Substitutions in a nanobody designed against a bacterial DUF3343 domain-containing protein

The nanobody covers a surface of the bacterial DUF3343 domain-containing protein where a helix lies beside beta strands, exposing a mixture of hydrophobic side chains, basic side chains and backbone groups. All structures and outcomes below are predictions from a structural model, plausible but not verified by measurement.

Target sequence: MMEELLAVFPTTHLTLTAERVFKDAGLHQRTIMKPRRISSDCGLAIRLDASQLKKARELVQTADCLPATFYQSASDGWRPILHLEVPVRGDC

Starting nanobody sequence: QVQLVESGGGLVQAGGSLRLSCAASGRTSSLNAMGWFRQAPGKEREFVAVVLKTVDFTDYAHSVKGRFTISRDNAKNTVYLQMNSLKPEDTAVYYCAVTTSVDVYSEYDYWGQGTQVTVSS

The predicted pose of the binder on its target:
Amino acid sequence: MMEELLAVFPTTHLTLTAERVFKDAGLHQRTIMKPRRISSDCGLAIRLDASQLKKARELVQTADCLPATFYQSASDGWRPILHLEVPVRGDC
Amino acid sequence: QVQLVESGGGLVQAGGSLRLSCAASGRTSSLNAMGWFRQAPGKEREFVAVVLKTVDFTDYAHSVKGRFTISRDNAKNTVYLQMNSLKPEDTAVYYCAVTTSVDVYSEYDYWGQGTQVTVSS
Repeated sequence: MMEELLAVFPTTHLTLTAERVFKDAGLHQRTIMKPRRISSDCGLAIRLDASQLKKARELVQTADCLPATFYQSASDGWRPILHLEVPVRGDC
Repeated sequence: QVQLVESGGGLVQAGGSLRLSCAASGRTSSLNAMGWFRQAPGKEREFVAVVLKTVDFTDYAHSVKGRFTISRDNAKNTVYLQMNSLKPEDTAVYYCAVTTSVDVYSEYDYWGQGTQVTVSS
């Protein structure tokens, strides 16, 4: 059974930007409706294979598609496993 | 609620290798990630490496990438750090840490006592 992740972003704009970035990099990905268990807000999320997490993390940071939260599929829904925050600019 | 025991530190010459181990015990079922941090004298503690518990994901600080490898044994709740091509700049106290948080580079709940790694030239 292939493990799946969801990449979730705070805005539709960031989600669509990340979708383009993932597609251009050749990731196996699919944009879906964000599951209600993750939030009550309507929105989009990007489904990925779990094996792609390292590449996806690199891509969202390089493209500045932040913040992003990655969820792992579980028997009772989706569990958050990795959050990438917007860097604080100022020094190093 | 979670206890961490590090081992494997010591004195080694530059270019050498060490393997650190960290065993977690207690209420470990909710842990999301295990990681290694280090603190050199007069410096702030810094992130070294992380592994997620439930997916095959590892990441490293830039300064150790390619030289250090983190791994885990979920059955034993143990994390390892294989340290190769050691440099004097790697001299520090190394801390094992675990977290339930998704902020896996910085937000760690439980910390070990630390193990000294000293790399001489």

Numbering is sequential along each chain and follows no antibody scheme. At the start, the binder's CDR1 loop meets target Ile81, CDR2 reaches from target Gln72 to the helix bearing Leu53, Lys54 and Arg57, and CDR3 lies along the target strand from Pro80 to His83. Every substitution is in the binder. Each candidate is built on and compared with the incumbent, the best design so far.

(1) With Val102 to Tyr and Tyr105 to Lys, both in CDR3, computed binding goes down. Tyr102 keeps the valine's packing along target Pro80 to His83 and its backbone hydrogen bond with His83. Lys105, however, replaces a hydrogen bond to target Arg57 with a nearby like charge, and binder Val55 loses its packing on target Gln72. Repulsion is a plausible cost, although neither substitution is tested alone.

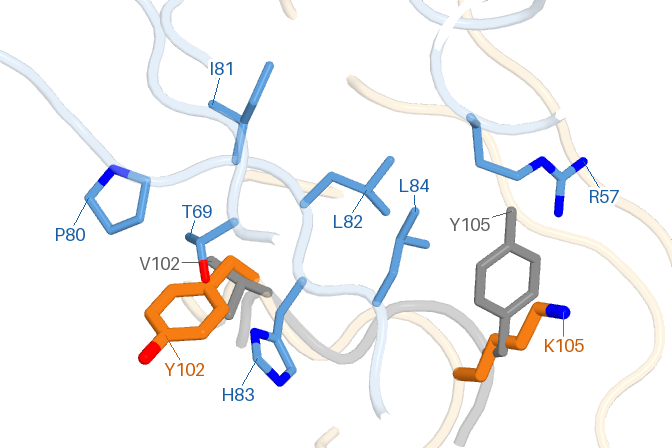
Val102 to Tyr and Tyr105 to Lys near target Arg57 and Pro80 to Leu84, with old side chains gray, new ones orange and target residues blue. Each close-up shows one of several predicted models, with close polar atoms joined by dashes; the text goes by what most predictions agree on, which may be fewer bonds.

(2) The candidate carrying Asn32 to Thr in CDR1, Thr58 to Arg in CDR2, and Asp103 to Tyr and Tyr105 to Leu in CDR3 is predicted to bind far worse. The model cannot place it reliably. In the incumbent, Asn32 hydrogen-bonds to the backbone of target Ile81 and Tyr105 to target Arg57, while Thr58 and Asp103 only graze target Lys54 and His83, respectively. Lost hydrogen bonds and a new positive charge near that lysine could both contribute.

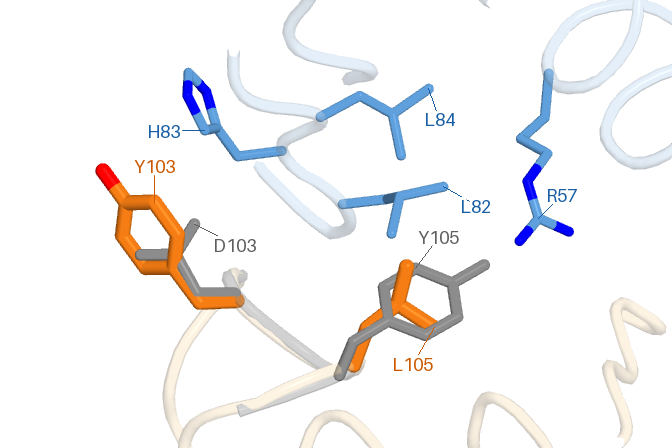
Tyr105 to Leu and Asp103 to Tyr, with target Arg57, Leu82, His83 and Leu84.

(3) Combining Thr54 to Phe and Phe57 to Tyr in CDR2 with Val102 to Phe and Tyr105 to Phe in CDR3 is predicted to weaken binding. Phe54 gives up the threonine's hydrogen bonds to target Gln72, and binder Val55 stops packing there. Tyr57 keeps its packing and adds a hydrogen bond to target Arg57, whereas Phe105 loses its bond to that arginine and settles against target Leu82, which Phe102 no longer packs against. The losses around target Gln72 may outweigh the gains.

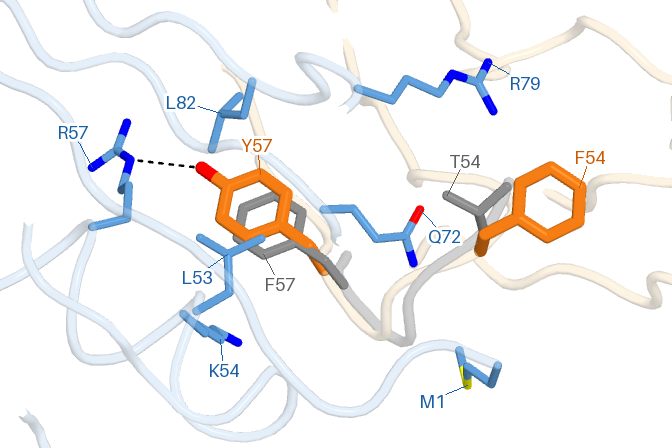
Phe57 to Tyr and Thr54 to Phe, with target Leu53, Lys54, Arg57, Gln72, Arg79 and Leu82.

(4) Phe57 to Leu, made alone in CDR2, is inferior by the score. The phenylalanine packs against target Leu53, Lys54 and Arg57 on the helix and Leu82 on the strand. Leucine retains only target Leu53 and Lys54, and a new contact between binder Val55 and target Leu53 does not compensate. The broad ring appears to span helix and strand better than the smaller, branched side chain.

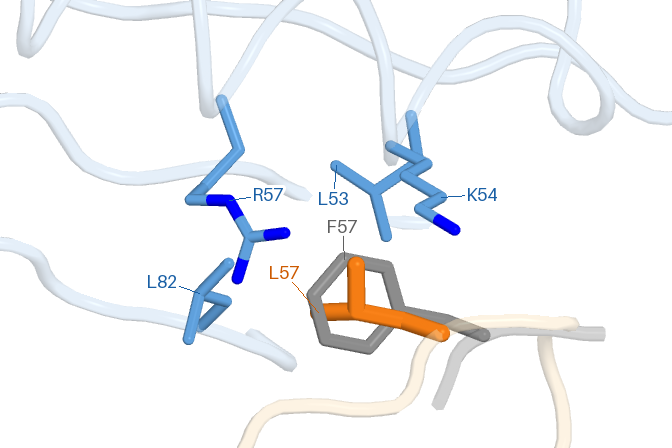
Phe57 to Leu, with target Leu53, Lys54, Arg57 and Leu82.

(5) Val102 to Ile in CDR3 leaves computed binding about the same. Isoleucine packs along the same stretch, target Pro80 to His83, and preserves the backbone hydrogen bond with His83. Its extra carbon finds no new partner and seems to add little. The starting design remains the incumbent.

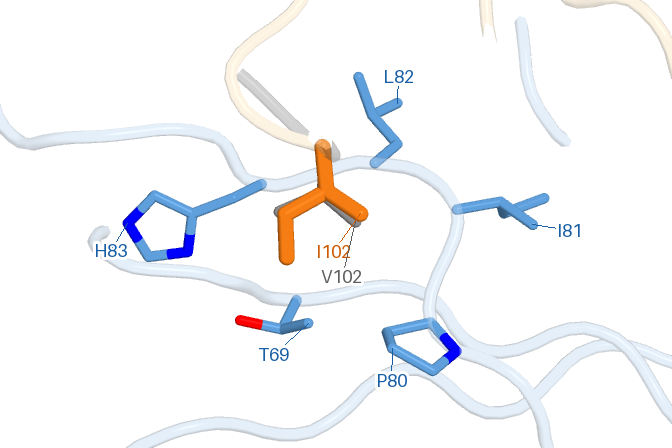
Val102 to Ile, with target Thr69 and Pro80 to His83.

(6) With Leu52 to Pro in CDR2, the nanobody is predicted to bind much worse. No dependable pose emerges. The leucine makes only glancing contact with target Leu53 and Ile81, so lost packing hardly explains the result. Proline removes a backbone hydrogen-bond donor and restricts the chain, which may distort the loop that presents the binder's CDR2 contacts.

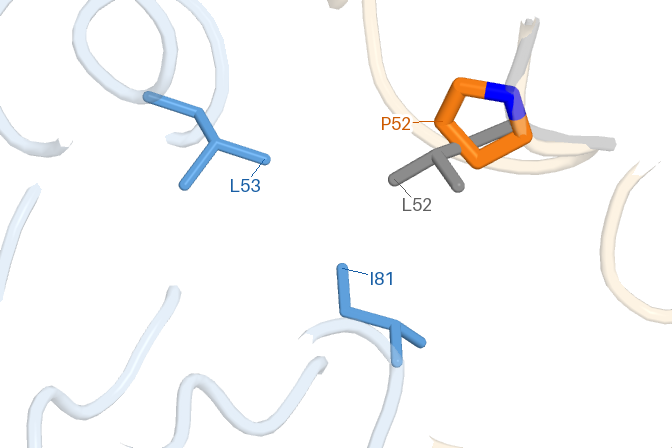
Leu52 to Pro laid onto the incumbent's pose, with target Leu53 and Ile81.

(7) Thr58 to Asp in CDR2 is predicted to strengthen binding. Where threonine only brushes target Lys54, aspartate forms a salt bridge with it. Binder Asp59 already pairs with target Arg57, so adjacent acids now face the basic residues of the helix. This is the only substitution, making charge pairing the likely source of the gain. The candidate becomes the incumbent.

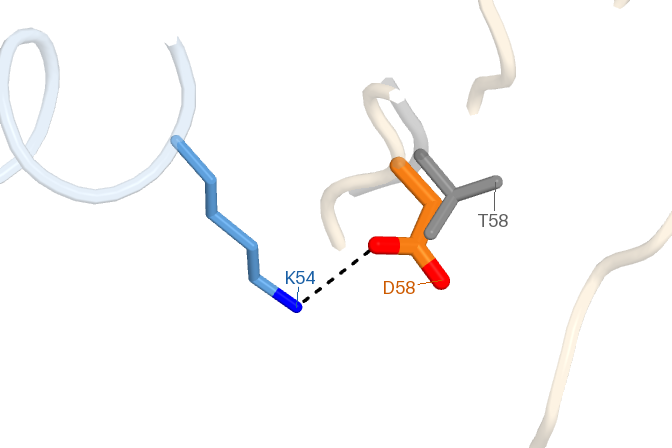
Thr58 to Asp, with target Lys54.

(8) Asn32 to Gly in CDR1, Val55 to Ile and Asp58 to Arg in CDR2, and Val102 to Ile in CDR3 together send computed binding sharply down. The pose becomes uncertain. Glycine has no side chain to bond with target Ile81, arginine reverses the charge that pairs with target Lys54, and isoleucine adds bulk where Val55 meets target Gln72 and Ile81. Ile102 is neutral in candidate 5, so suspicion falls on the other substitutions.

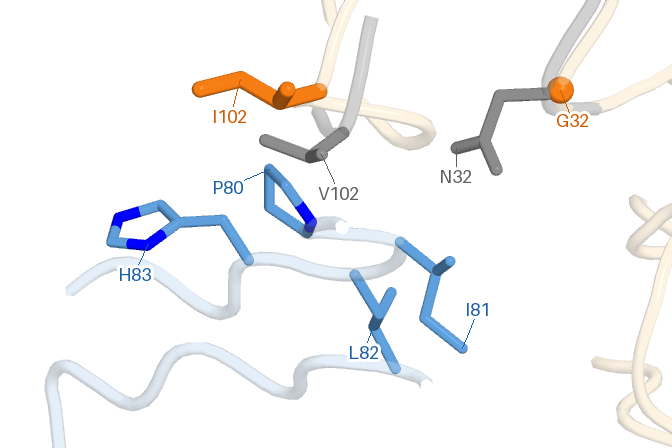
Val102 to Ile and Asn32 to Gly laid onto the incumbent's pose, with target Pro80 to His83.

(9) Phe57 to Leu in CDR2, now beside Asp58, is predicted to bind worse. This time leucine holds target Leu53 and Arg57 but loses Lys54 and Leu82. Binder Leu52 and Val55 pick up packing on target Ile81 and Leu53, respectively, without making good the deficit. Both leucine candidates lose target Leu82, supporting the idea that the ring's reach matters.

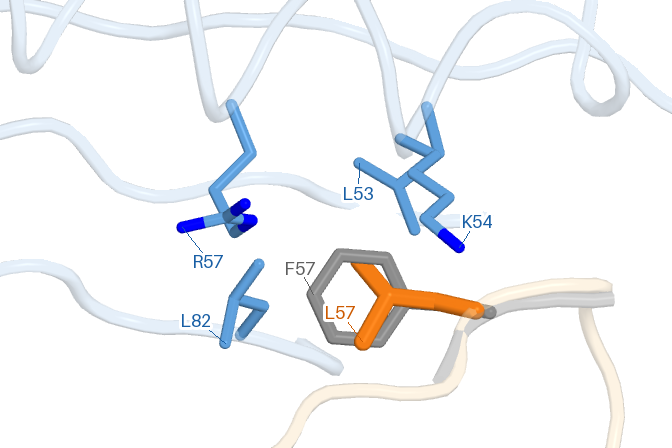
Phe57 to Leu, with target Leu53, Lys54, Arg57 and Leu82.

(10) The combination of Leu52 to Trp and Asp58 to Leu in CDR2 with Val102 to Asp and Tyr105 to Arg in CDR3 is far inferior by the score. The model settles on no convincing complex. On the incumbent's pose, Leu58 would forfeit the salt bridge to target Lys54, and Asp102 would put a charge against the largely hydrophobic target Pro80 to Leu82. Trp52 adds considerable bulk, and Arg105 brings positive charge where tyrosine now only skims target Arg57. These possible costs cannot be separated.

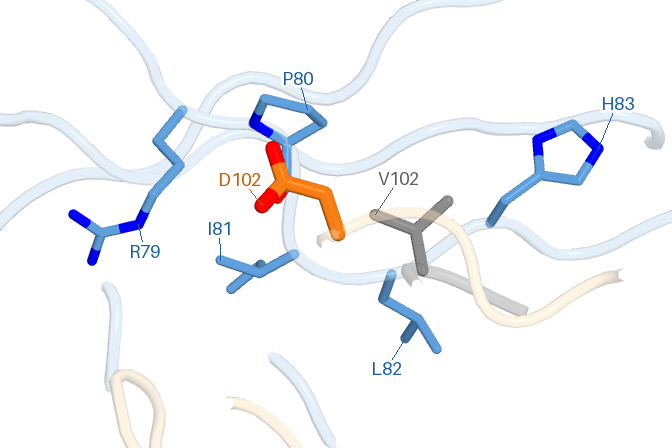
Val102 to Asp laid onto the incumbent's pose, with target Arg79 to His83.

(11) Asn32 to Arg in CDR1, Val55 to Ile and Asp58 to Leu in CDR2, and Tyr105 to Leu in CDR3 are together predicted to weaken binding greatly. The binder's placement is unresolved. The candidate removes both the short amide that bonds to target Ile81 and the acid that pairs with target Lys54, while enlarging the side chain beside target Gln72. Tyr105 has only light contacts to lose, so the other changes seem likelier causes.

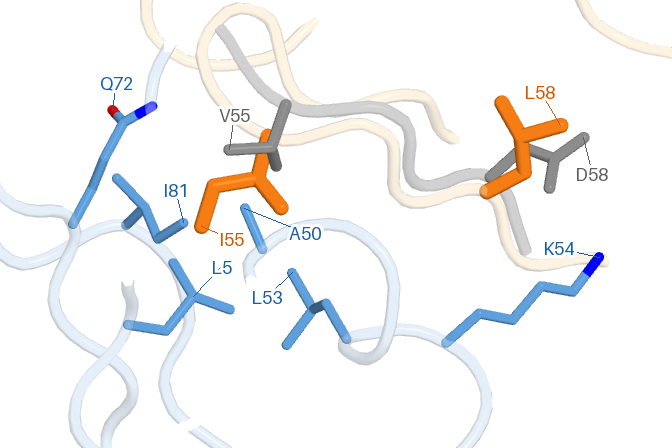
Val55 to Ile and Asp58 to Leu laid onto the incumbent's pose, with target Leu5, Ala50, Leu53, Lys54, Gln72 and Ile81.

(12) When Asn32 to Gln is made alone in CDR1, computed binding goes down. Glutamine still packs on target Ile81 and hydrogen-bonds to its backbone, and binder Tyr105 even gains packing on target Leu84. The contacts do not account for the decline, although a longer, more flexible amide may be costlier to hold in place.

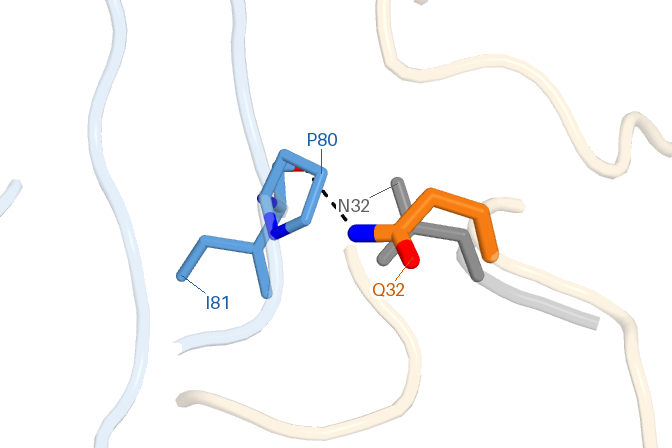
Asn32 to Gln, with target Pro80 and Ile81.

(13) With Leu52 to Ile, Thr54 to Arg, Val55 to Ile and Phe57 to Met, all in CDR2, the candidate is predicted to bind far worse. It yields no trustworthy pose. The changes affect the residues facing target Gln72 and Ile81 and remove the ring between the target helix and Leu82. Losing that ring fits the leucine results, but no single substitution can be blamed.

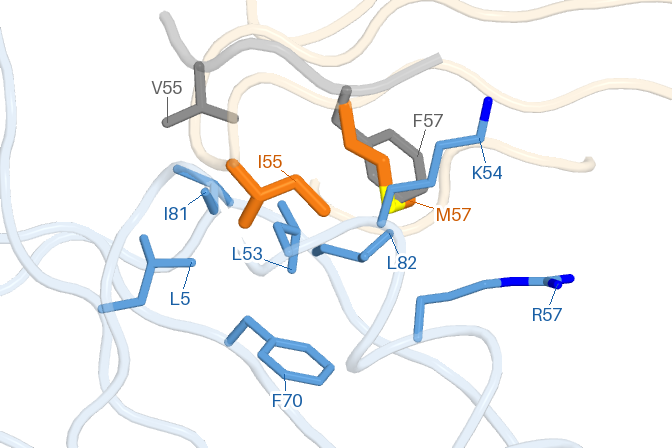
Val55 to Ile and Phe57 to Met laid onto the incumbent's pose, with target Leu53, Lys54, Arg57, Phe70, Ile81 and Leu82.

(14) Val55 to Ile, Asp58 to Glu and Asp59 to Ser in CDR2, together with Tyr105 to Asn in CDR3, lower computed binding substantially. The complex cannot be modelled with confidence. Glu58 keeps the charge facing target Lys54, but Ser59 cannot form the aspartate's salt bridge with target Arg57, and Asn105 removes a lightly engaged ring. Ile55 also appears in candidates 8, 11 and 13, all without a reliable pose, which makes it suspect, though it is never isolated.

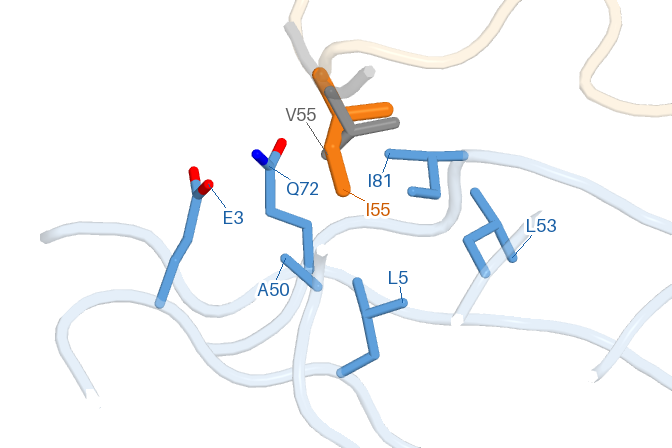
Val55 to Ile, with target Glu3, Leu5, Ala50, Leu53, Gln72 and Ile81.

(15) Pairing Val102 to Pro with Val104 to Leu in CDR3 is superior by the score. Proline retains the packing along target Pro80 to His83 and the backbone hydrogen bond with His83, presumably through its carbonyl, since it has no amide hydrogen. Leu104 packs on target Leu82, which valine only grazes, and binder Leu52 gains packing on target Ile81. Fuller hydrophobic contact and a stiffer loop may both help. Both substitutions pass into the new incumbent.

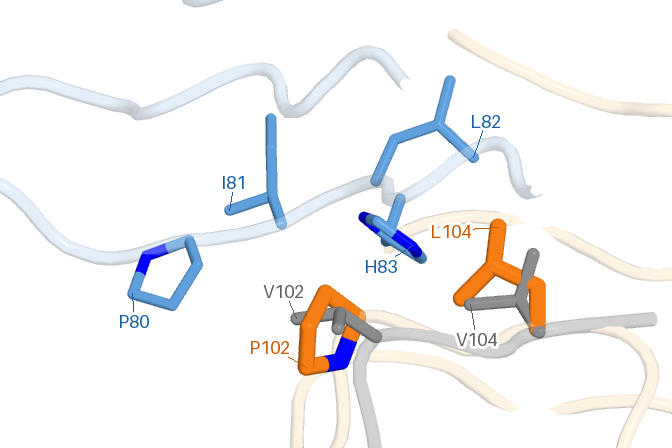
Val102 to Pro and Val104 to Leu, with target Pro80 to His83.

(16) The candidate with Lys53 to Ile, Thr54 to Arg, Val55 to Asn and Asp59 to Glu, all in CDR2, is predicted to bind better. Valine at 55 packs only on target Ile81 in the incumbent. Asn55 keeps that contact, packs on target Leu53, and hydrogen-bonds to target Gln72 and the Ala50 backbone. Arg54 loses the threonine's side-chain hydrogen bond to target Gln72 but keeps the backbone one, and packs on target Arg79 despite their like charges. Glu59 adds packing to the salt bridge with target Arg57, binder Tyr105 gains packing on target Leu84, and binder position 53 has no steady contact before or after. The new hydrogen bonds are an attractive explanation, but credit belongs to the set, which is carried forward as the incumbent.

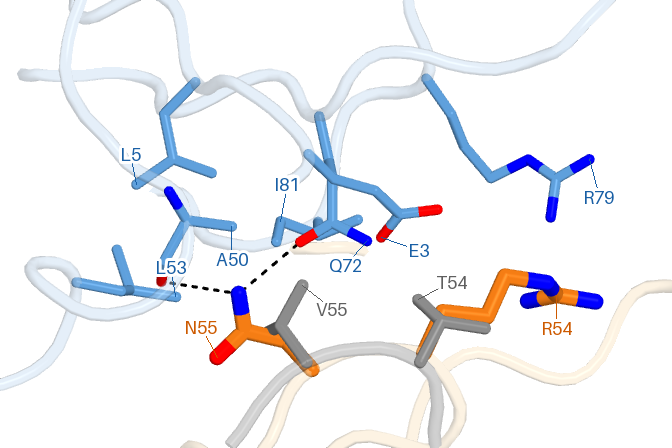
Val55 to Asn and Thr54 to Arg, with target Ala50, Leu53, Gln72, Arg79 and Ile81.

(17) Leu52 to Met with Phe57 to Leu, both in CDR2, is predicted to weaken binding severely. No well-defined pose remains. Leu57 is already unfavorable alone in earlier backgrounds, and flexible methionine may additionally disturb the packing that Leu52 now makes on target Ile81.

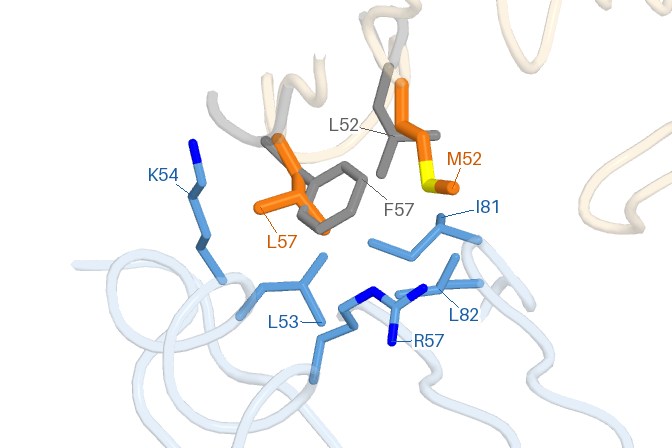
Phe57 to Leu and Leu52 to Met laid onto the incumbent's pose, with target Leu53, Lys54, Arg57, Ile81 and Leu82.

(18) After Asn55 to Thr in CDR2 and Pro102 to Val in CDR3, computed binding falls steeply. Thr55 packs only on target Ile81, losing the hydrogen bonds to target Ala50 and Gln72 and the packing on target Leu53. Binder Glu59 also stops packing on target Arg57. Val102 keeps the proline's contacts, so the visible losses point toward position 55, although a looser CDR3 could contribute.

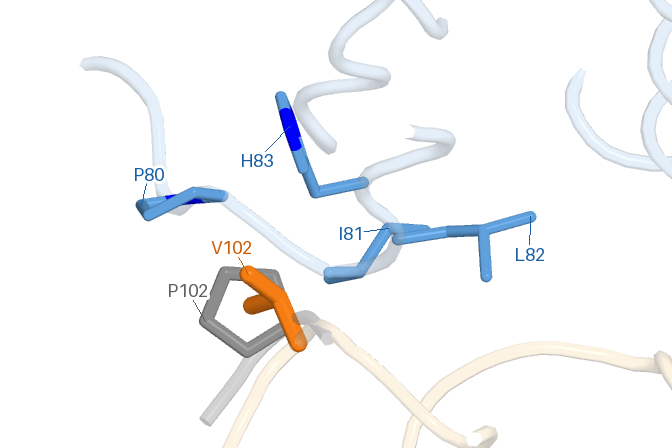
Pro102 to Val, with target Pro80 to His83.

Candidate 16 is the best design overall, with a confidently modelled interface and predicted binding far better than that of the start. It carries Lys53 to Ile, Thr54 to Arg, Val55 to Asn, Thr58 to Asp, Asp59 to Glu, Val102 to Pro and Val104 to Leu.

Final nanobody sequence: QVQLVESGGGLVQAGGSLRLSCAASGRTSSLNAMGWFRQAPGKEREFVAVVLIRNDFDEYAHSVKGRFTISRDNAKNTVYLQMNSLKPEDTAVYYCAVTTSPDLYSEYDYWGQGTQVTVSS

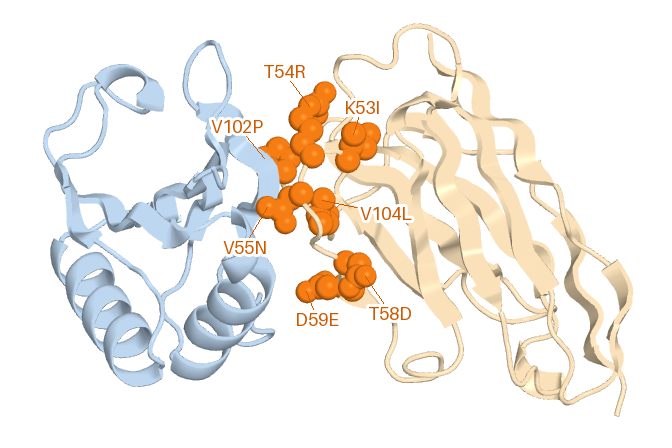
The whole final complex, with the target pale blue, the binder pale orange and side chains that differ from the start as orange spheres.

Against the target helix, the predictions favor acids at binder positions 58 and 59, pairing with target Lys54 and Arg57, and an aromatic ring at binder 57 that reaches across to target Leu82. Along the target strand, they favor Asn32 bonding to the Ile81 backbone, Leu52 packing on Ile81, a compact hydrophobic residue at binder 102 that keeps the backbone bond with His83, and Leu104 on Leu82. Binder Tyr105 adds a hydrogen bond to target Arg57 and packing on target Leu84. Between helix and strand, the favored arrangement has Asn55 bonding to target Ala50 and Gln72, with the backbone of binder 54 also holding Gln72. Among these gains, only Asp58 is tested alone.

The single substitutions argue against proline at binder 52, leucine at 57 and a longer amide at 32. With less certainty, since the evidence comes from combinations, the predictions also disfavor isoleucine or threonine at binder 55, loss of the acid at 58 or 59, a charge at 102, and basic side chains at 58 or 105, where they would face the target's positively charged helix.